# Nanobody mutations against an Enterococcus WxL domain-containing protein

The target is a WxL domain-containing protein from Enterococcus.

Target sequence: MKLTHKLCGAALVAVAGVALAAPNTTKADTMNGKGHIGFTESTGIQTMTDNSTSKDSSGDTGTGSEITSNSTLTITDPGEFGIISVSPLEFKTHSVLSASQETFTADLYDNGGNKMANFVTYTDKRAENVRATHKLSAKLIQQFQTTSGTQLNGAKITYNNVWVNDYANAVQPSSILNNVTVELNQPSVFINNTKGTTNAGYGQHDVKFGETAGSANADKSVTLDIPKAQNPSVIAGDYNGVVEWTLSETL

Starting nanobody (both chains are numbered sequentially, with no antibody scheme): QVQLVESGGGLVQPGGSLRLSCAASGFTDSVLVTGWFRQDPGKEREFVAALFEIFGSTAYADSVKGRFTISRDNAKNTLYLQMNNPKPEDTAVYYCARGSDLPGWTKAEYYDYWGQGTQVTVSS

Co-folded model of the target and the binder:
Amino acid sequence: MKLTHKLCGAALVAVAGVALAAPNTTKADTMNGKGHIGFTESTGIQTMTDNSTSKDSSGDTGTGSEITSNSTLTITDPGEFGIISVSPLEFKTHSVLSASQETFTADLYDNGGNKMANFVTYTDKRAENVRATHKLSAKLIQQFQTTSGTQLNGAKITYNNVWVNDYANAVQPSSILNNVTVELNQPSVFINNTKGTTNAGYGQHDVKFGETAGSANADKSVTLDIPKAQNPSVIAGDYNGVVEWTLSETL
Amino acid sequence: QVQLVESGGGLVQPGGSLRLSCAASGFTDSVLVTGWFRQDPGKEREFVAALFEIFGSTAYADSVKGRFTISRDNAKNTLYLQMNNPKPEDTAVYYCARGSDLPGWTKAEYYDYWGQGTQVTVSS
């Protein structure tokens, strides 16, 4: 009968070898945004790789909705603090002959047929004294590269016409930065919410790149710069980059 | 007079299909999320599916993923829940809901407007 406790209180003591997690003294939430640019061989074929319709005999210009970005969007529920969603950036497909062009613009995000500005949506519903240390930043953590590892050396993304659209009961963050360049392993700040007006930075926010619907600026507000000196001969392929967005409470 | 009205509930066999509808009227405010919840008597409302109006994307509870599909007909201002391959545990009163805030979309307390509900019964 006493051999039945050979199932070992010592094993239970080993379970009590509890590795206590270090306390989190700094809150941060991250979400990755994808970026894409394609290059194709120019062999005398005119391709409409952006899904623009060719003119047809009906005279219709094909102005219907066009899906040029990933319609499958990651949406996360971070509770009262964190990043909800980041639009993917689509810089479209170009001829390798156009690679002497150094600057490319991101397409608008396609919301089920409604073109809109690219965005980062986040929330902070914490108490004012805690929320006064929130910061939204971004860093390119994967250079634009093919699956074989061919990179667009020194490529960087610049975000222009940055503004914040607030939802119901939200209050504008105290500092919003514009003309922000994001490059490999270099964090750049977009929002720096500190003590300011009452309740500054409370609620849900869309950080948008360009003006609201109907603005011509939105289609020119996110650019990919590919330095020619570092990329003298761009090889055909699909190049994918990853931007890590971070909402943190540290300064 | 804002209103959400569910319809299409009833009896369905396991492995069959049923389509729920939610007609919306009287709304003038922006909508961020519309969703389906379900409830057994005496229990909390359980999240089923959401459509994020501002993003054009959807989310599902794990228990219904791959079997249920949320969709919208913008011309009719109507939200749908297509219930394929229903199981006895899907038996509940189904509610549509509308919210103006994204964080907490799996929790009923963050939705501002509710329909009256429609009964779905799955039996062998």

Every structure and binding effect here is computed, and none has been measured.

## F55L/L102R

The binder's F55, in CDR2, packs against target L73, I75, S85, F119 and T121, and its backbone hydrogen-bonds to target Y109. L102, in CDR3, rests on target I84 and Q204, with a backbone hydrogen bond to the latter.

This candidate is predicted to bind less tightly than the starting design, and it has no reliable pose. Leucine may underfill the ring's space, while arginine brings charge to a partly nonpolar spot. Both mutations are dropped.

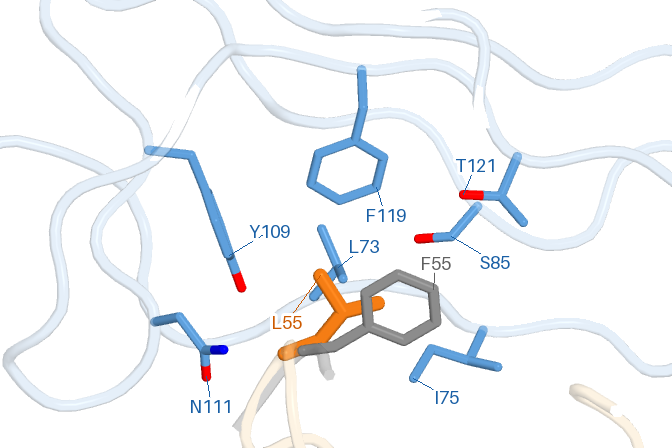
F55L overlaid on the earlier pose near target L73, I75 and F119, with the old side chain gray, the new one orange and target residues blue. Here and below, any dashes link polar atoms that lie close in one sampled model; the text follows the consensus of the predictions, so the two can differ.

## L32W/S57V

L32, in the binder's CDR1, packs against target Y167. S57, in CDR2, only grazes target L73 and I75.

Make these mutations and predicted binding gets poorer, with no dependable placement of the nanobody. Tryptophan could be too bulky beside Y167, or the branched valine could disturb CDR2. The starting design stays.

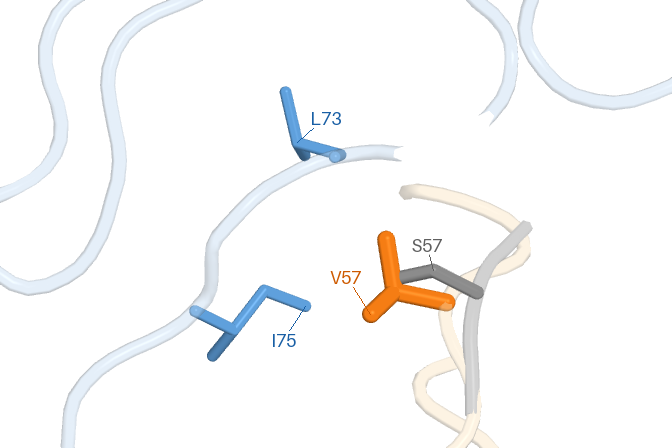
S57V overlaid on the earlier pose, with target L73 and I75.

## I54L/D101A

The binder's I54, in CDR2, also leans on target Y167, while D101, in CDR3, forms a salt bridge with target K125.

Honestly, this looks like a step backward in predicted binding, and it is discarded. The pose is uncertain, but alanine cannot pair with lysine, which makes it the more obvious suspect. Leucine's different branching may matter too.

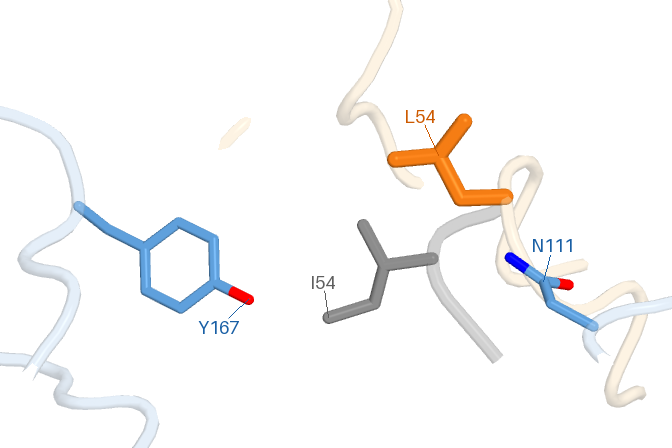
I54L overlaid on the earlier pose, with target N111 and Y167.

## F55G/D101S

This pair replaces the binder's ring on the target patch around L73, I75 and F119, along with the aspartate that pairs with target K125.

Judged against the starting design, it gives weaker predicted binding and no trustworthy pose. Glycine would leave the patch uncovered, and serine has no charge to offer the lysine. Neither is kept.

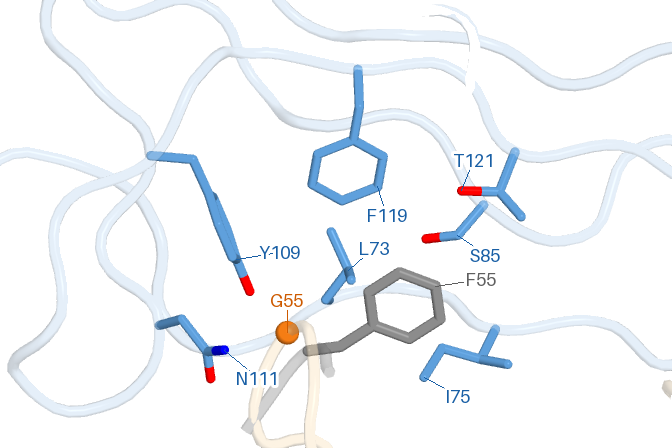
F55G overlaid on the earlier pose, with target L73, I75, F119 and T121.

## E53V/E109P

The binder's E53, in CDR2, hydrogen-bonds to target N111 through its backbone. Its E109, in CDR3, has no consistent target contact.

Predicted binding goes up, making this the best design so far. V53 keeps the backbone bond and P109 still makes no steady contact, but the pose shifts. The backbones of binder G56 and W105 gain hydrogen bonds to target N70 and D77, respectively.

Removing negative charge may help against a surface bearing acidic residues, or proline may stiffen CDR3. The contacts don't say which mutation matters.

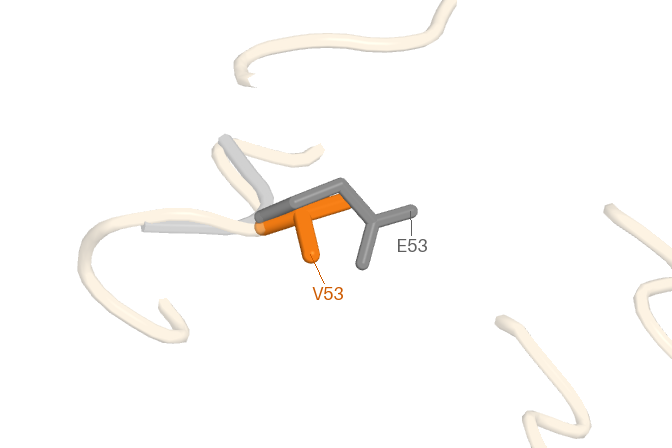
E53V, with no target residue close enough to be drawn.

## L32A/P103G

The binder's L32 lies against target Y167, and P103, in CDR3, packs on target I84 and T123.

This candidate is predicted to bind far more tightly than the best design so far, and it takes over. A32 still touches Y167, while G103 only brushes target D77, G79, I84 and Q204. Binder D101 now packs on Q204 and T106 on D77, although V53 and G56 lose their backbone bonds to target N111.

How can smaller side chains help? Plausibly, replacing rigid proline with glycine lets CDR3 settle into a better shape, though alanine could share the credit.

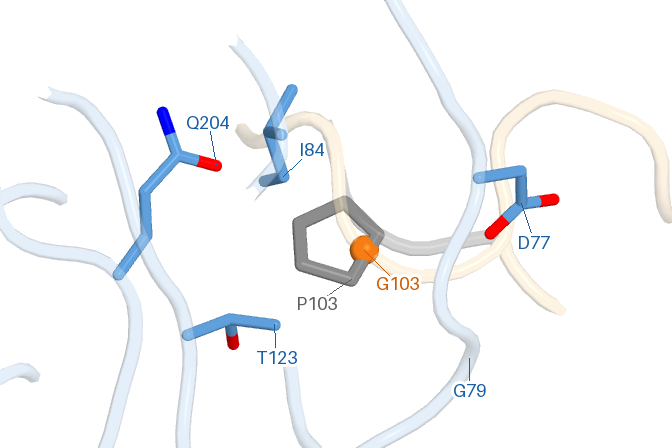
P103G with target D77, G79, I84, T123 and Q204.

## A32L/G104Q

A32L restores the binder's original residue beside target Y167. G104, in CDR3, has a backbone hydrogen bond to target D77.

With these mutations, binding is likely to be better, and both are carried forward. L32 packs on Y167, and Q104 rests on target G79 in place of the old bond. Binder G103 gains a backbone-to-backbone hydrogen bond with G79, S100 bonds through its backbone to target Q204, and L102 reaches Y167. D101 stops packing on Q204.

CDR3 seems to fit more closely along the target loop. Since leucine returns in an improved design, alanine at 32 is evidently not essential, which points toward P103G as the source of the previous gain.

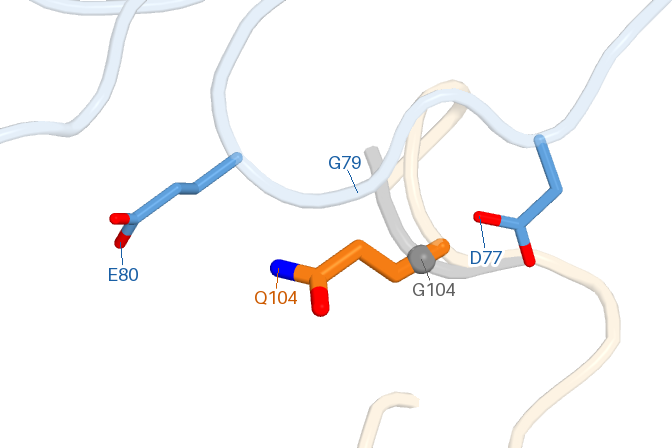
G104Q with target D77, G79 and E80.

## L32V/D101N

Here the binder's L32, against target Y167, gets shorter, and D101, paired with target K125, becomes an amide.

Frankly, the prediction looks like a big step backward, so neither mutation stays. V32 still packs on Y167, but N101 makes only a hydrogen bond to K125, and binder K107 loses its salt bridge with target D77. New backbone bonds, from binder G103 to target Q204 and Q104 to D77, apparently don't compensate.

Asparagine is close to aspartate in shape, and even alanine at 32 appears in a favorable candidate. That makes lost charge the likelier cause, although valine isn't cleared.

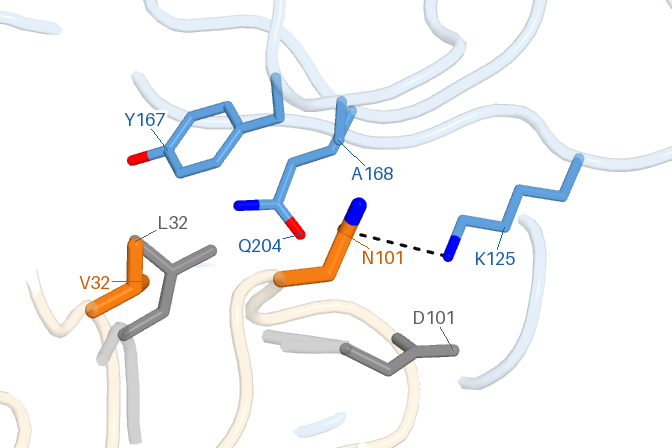
D101N and L32V with target K125, Y167, A168 and Q204.

## D101Y/L102Y

The binder's D101 pairs with target K125. Next door, L102 sits against target I84, Y167 and Q204, with its backbone bonded to Q204.

Compared with the best design so far, predicted binding is greatly diminished, and no convincing pose emerges. Adjacent tyrosines remove the charge and probably crowd this part of CDR3. The candidate is set aside.

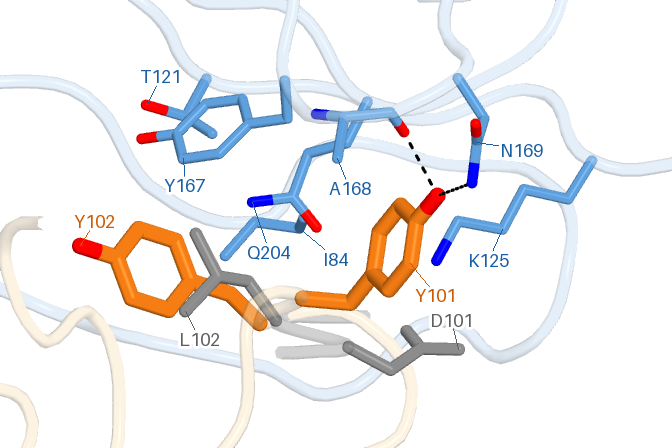
L102Y and D101Y with target I84, K125, Y167 and Q204.

## F52G/L102Y

F52, in the binder's CDR2, packs on target I75, while L102 occupies the space by target I84, Y167 and Q204.

The predicted change is a large decrease in binding, so the pair is dropped. With the pose unresolved, I can only infer that glycine gives up nonpolar contact with I75, or that tyrosine fits leucine's space badly.

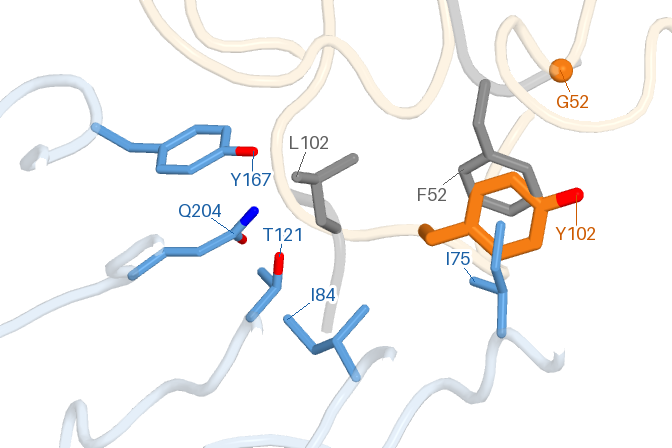
L102Y and F52G with target I75, I84, Y167 and Q204.

## D101G/L102F

These mutations replace the binder's salt-bridge partner for target K125 and the leucine beside target I84 and Y167.

This candidate is expected to bind much less tightly than the best design so far, which stays. It has no reliable pose. Phenylalanine keeps position 102 hydrophobic, but the loss of D101's charge could explain the result alone, so this says little about the ring itself.

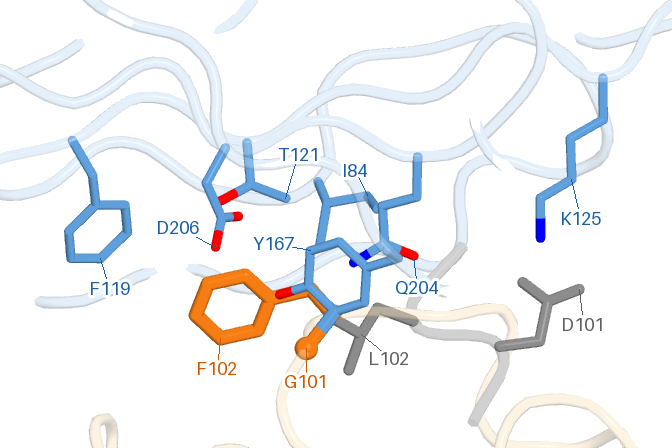
L102F and D101G with target I84, K125, Y167 and Q204.

## I54V/S57D

The binder's I54 packs on target Y167 and now has a backbone hydrogen bond to target N111. S57 lightly touches target N70, L73 and I75.

If both are mutated this way, binding is likely to be far poorer, and the placement is uncertain. Valine may fall short of Y167, while aspartate would put a charge beside nonpolar side chains. Neither is retained.

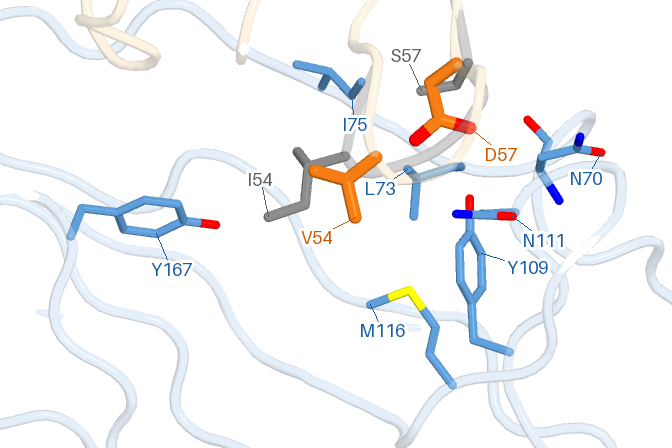
I54V and S57D overlaid on the earlier pose, with target N70, L73, I75 and Y167.

## F55S/G56E

The binder's F55 covers target L73, I75, F119 and T121, with a backbone bond to target Y109. G56 hydrogen-bonds through its backbone to target N70.

Honestly, this looks like a major setback for predicted binding, with no credible pose, and it is discarded. Serine cannot supply the ring's hydrophobic surface, consistent with the earlier leucine and glycine candidates. Glutamate may also restrict a turn that relies on glycine's flexibility.

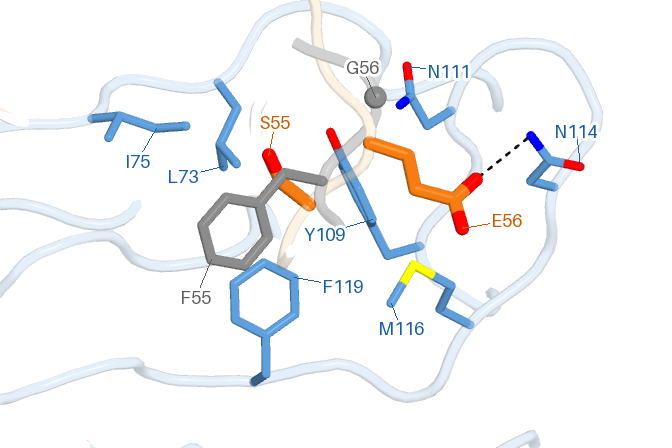
F55S and G56E with target L73, I75, Y109, N111 and F119.

## F52S/S57T

Both binder positions lie by target I75. F52 packs against it, and S57 skims it along with target N70 and L73.

Set against the best design so far, this pair sharply reduces predicted binding and is not kept. The model cannot place it with confidence. Losing the ring is the larger chemical change, but threonine may contribute, since every candidate that alters S57 fares worse.

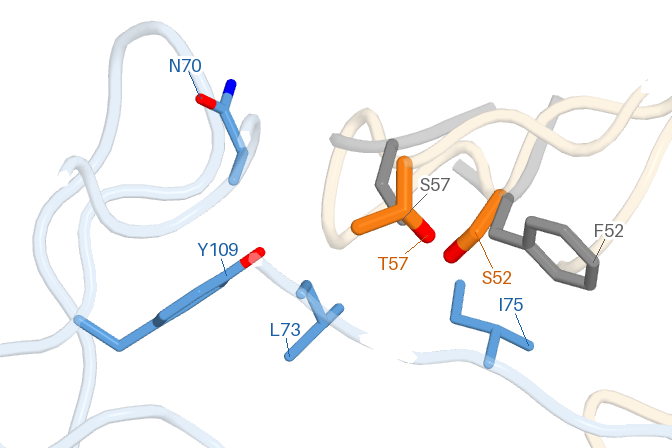
S57T and F52S overlaid on the earlier pose, with target N70, L73, I75 and Y109.

## F52Y/S100G

This adds a hydroxyl to the binder's ring on target I75 and removes the side chain of S100, in CDR3, whose backbone bonds to target Q204.

Predicted binding falls steeply, the pose is unreliable, and the pair is dropped. Glycine can still make a backbone bond, so the earlier contacts offer no simple explanation. The hydroxyl might be poorly accommodated, or CDR3 might become too loose.

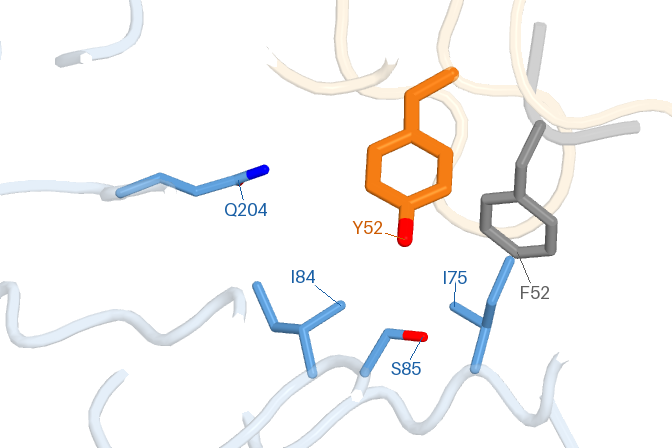
F52Y with target I75, I84, S85 and Q204.

## I54F/D101T

The binder's I54 contacts target Y167 through its side chain and N111 through its backbone. D101 supplies the charge opposite target K125.

This candidate is predicted to bind far more weakly than the best design so far, and it is rejected. No dependable pose is found. Threonine, like every other replacement tried at 101, cannot form the salt bridge, and phenylalanine may be an awkward fit at 54.

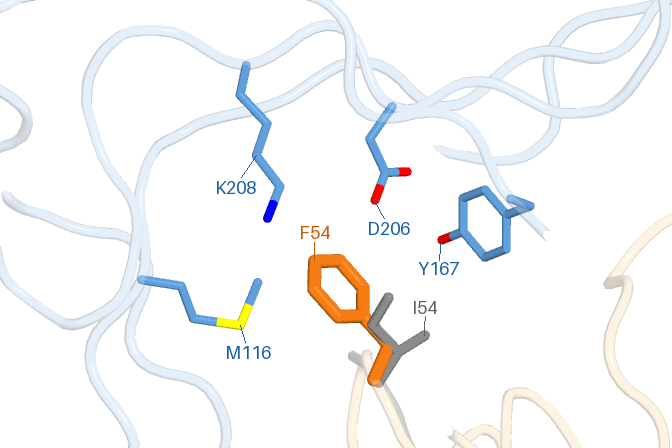
I54F with target M116, Y167, D206 and K208.

## F52Y/L102G

The binder's F52 rests on target I75, and L102 packs against target I84, Y167 and Q204.

Make this pair and binding is expected to be much poorer, with no settled pose, so it isn't adopted. Glycine would remove leucine's packing entirely. However, F52Y appears in another unfavorable candidate, so either mutation could be responsible.

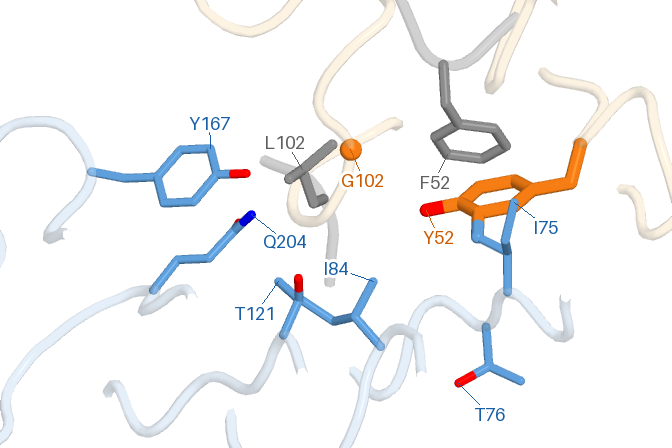
L102G and F52Y with target I75, I84, Y167 and Q204.

## The best design and what this target wants

The best design overall comes from the A32L/G104Q candidate and differs from the start by E53V/P103G/G104Q/E109P. It is predicted to bind far better than the starting nanobody, and its interface is modelled with confidence.

Final sequence: QVQLVESGGGLVQPGGSLRLSCAASGFTDSVLVTGWFRQDPGKEREFVAALFVIFGSTAYADSVKGRFTISRDNAKNTLYLQMNNPKPEDTAVYYCARGSDLGQWTKAPYYDYWGQGTQVTVSS

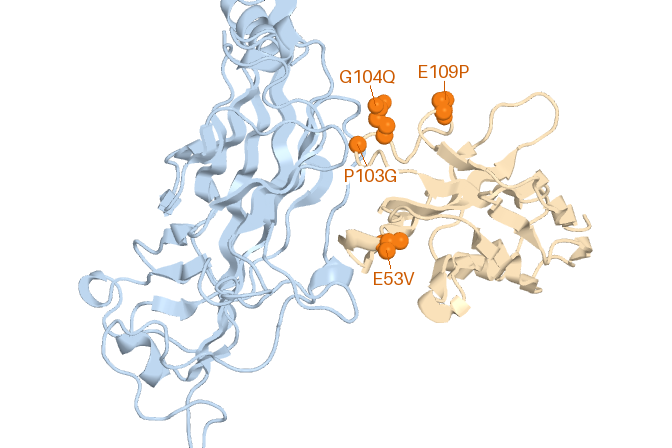
The whole final complex, with the target pale blue, the binder pale orange and side chains that differ from the start as orange spheres.

In CDR2, the predictions favor phenylalanine at 55 over the target's L73/I75/F119/T121 patch, and at 52 against I75. Binder I54 and L32 provide aliphatic packing on target Y167, with some room for a smaller residue at 32. Small G56 and S57 suit the edge near target N70.

In CDR3, they favor aspartate at 101 opposite target K125, and leucine at 102 against I84, Y167 and Q204. G103 and Q104 lie along target G79, while the backbones of S100 and L102 bond to Q204. Target D77 is another anchor, with packing and hydrogen bonds from binder W105 and T106 and a salt bridge from K107, though these binder positions remain unvaried. V53 and P109 are favored as a pair, without evident side-chain contacts.

The predictions argue against neutralizing 101, shrinking or adding polarity to the phenylalanines, replacing I54, enlarging 56 or 57, and putting a ring, a charge or glycine at 102. Every mutation here comes with a partner, so the patterns that recur across candidates deserve the most weight.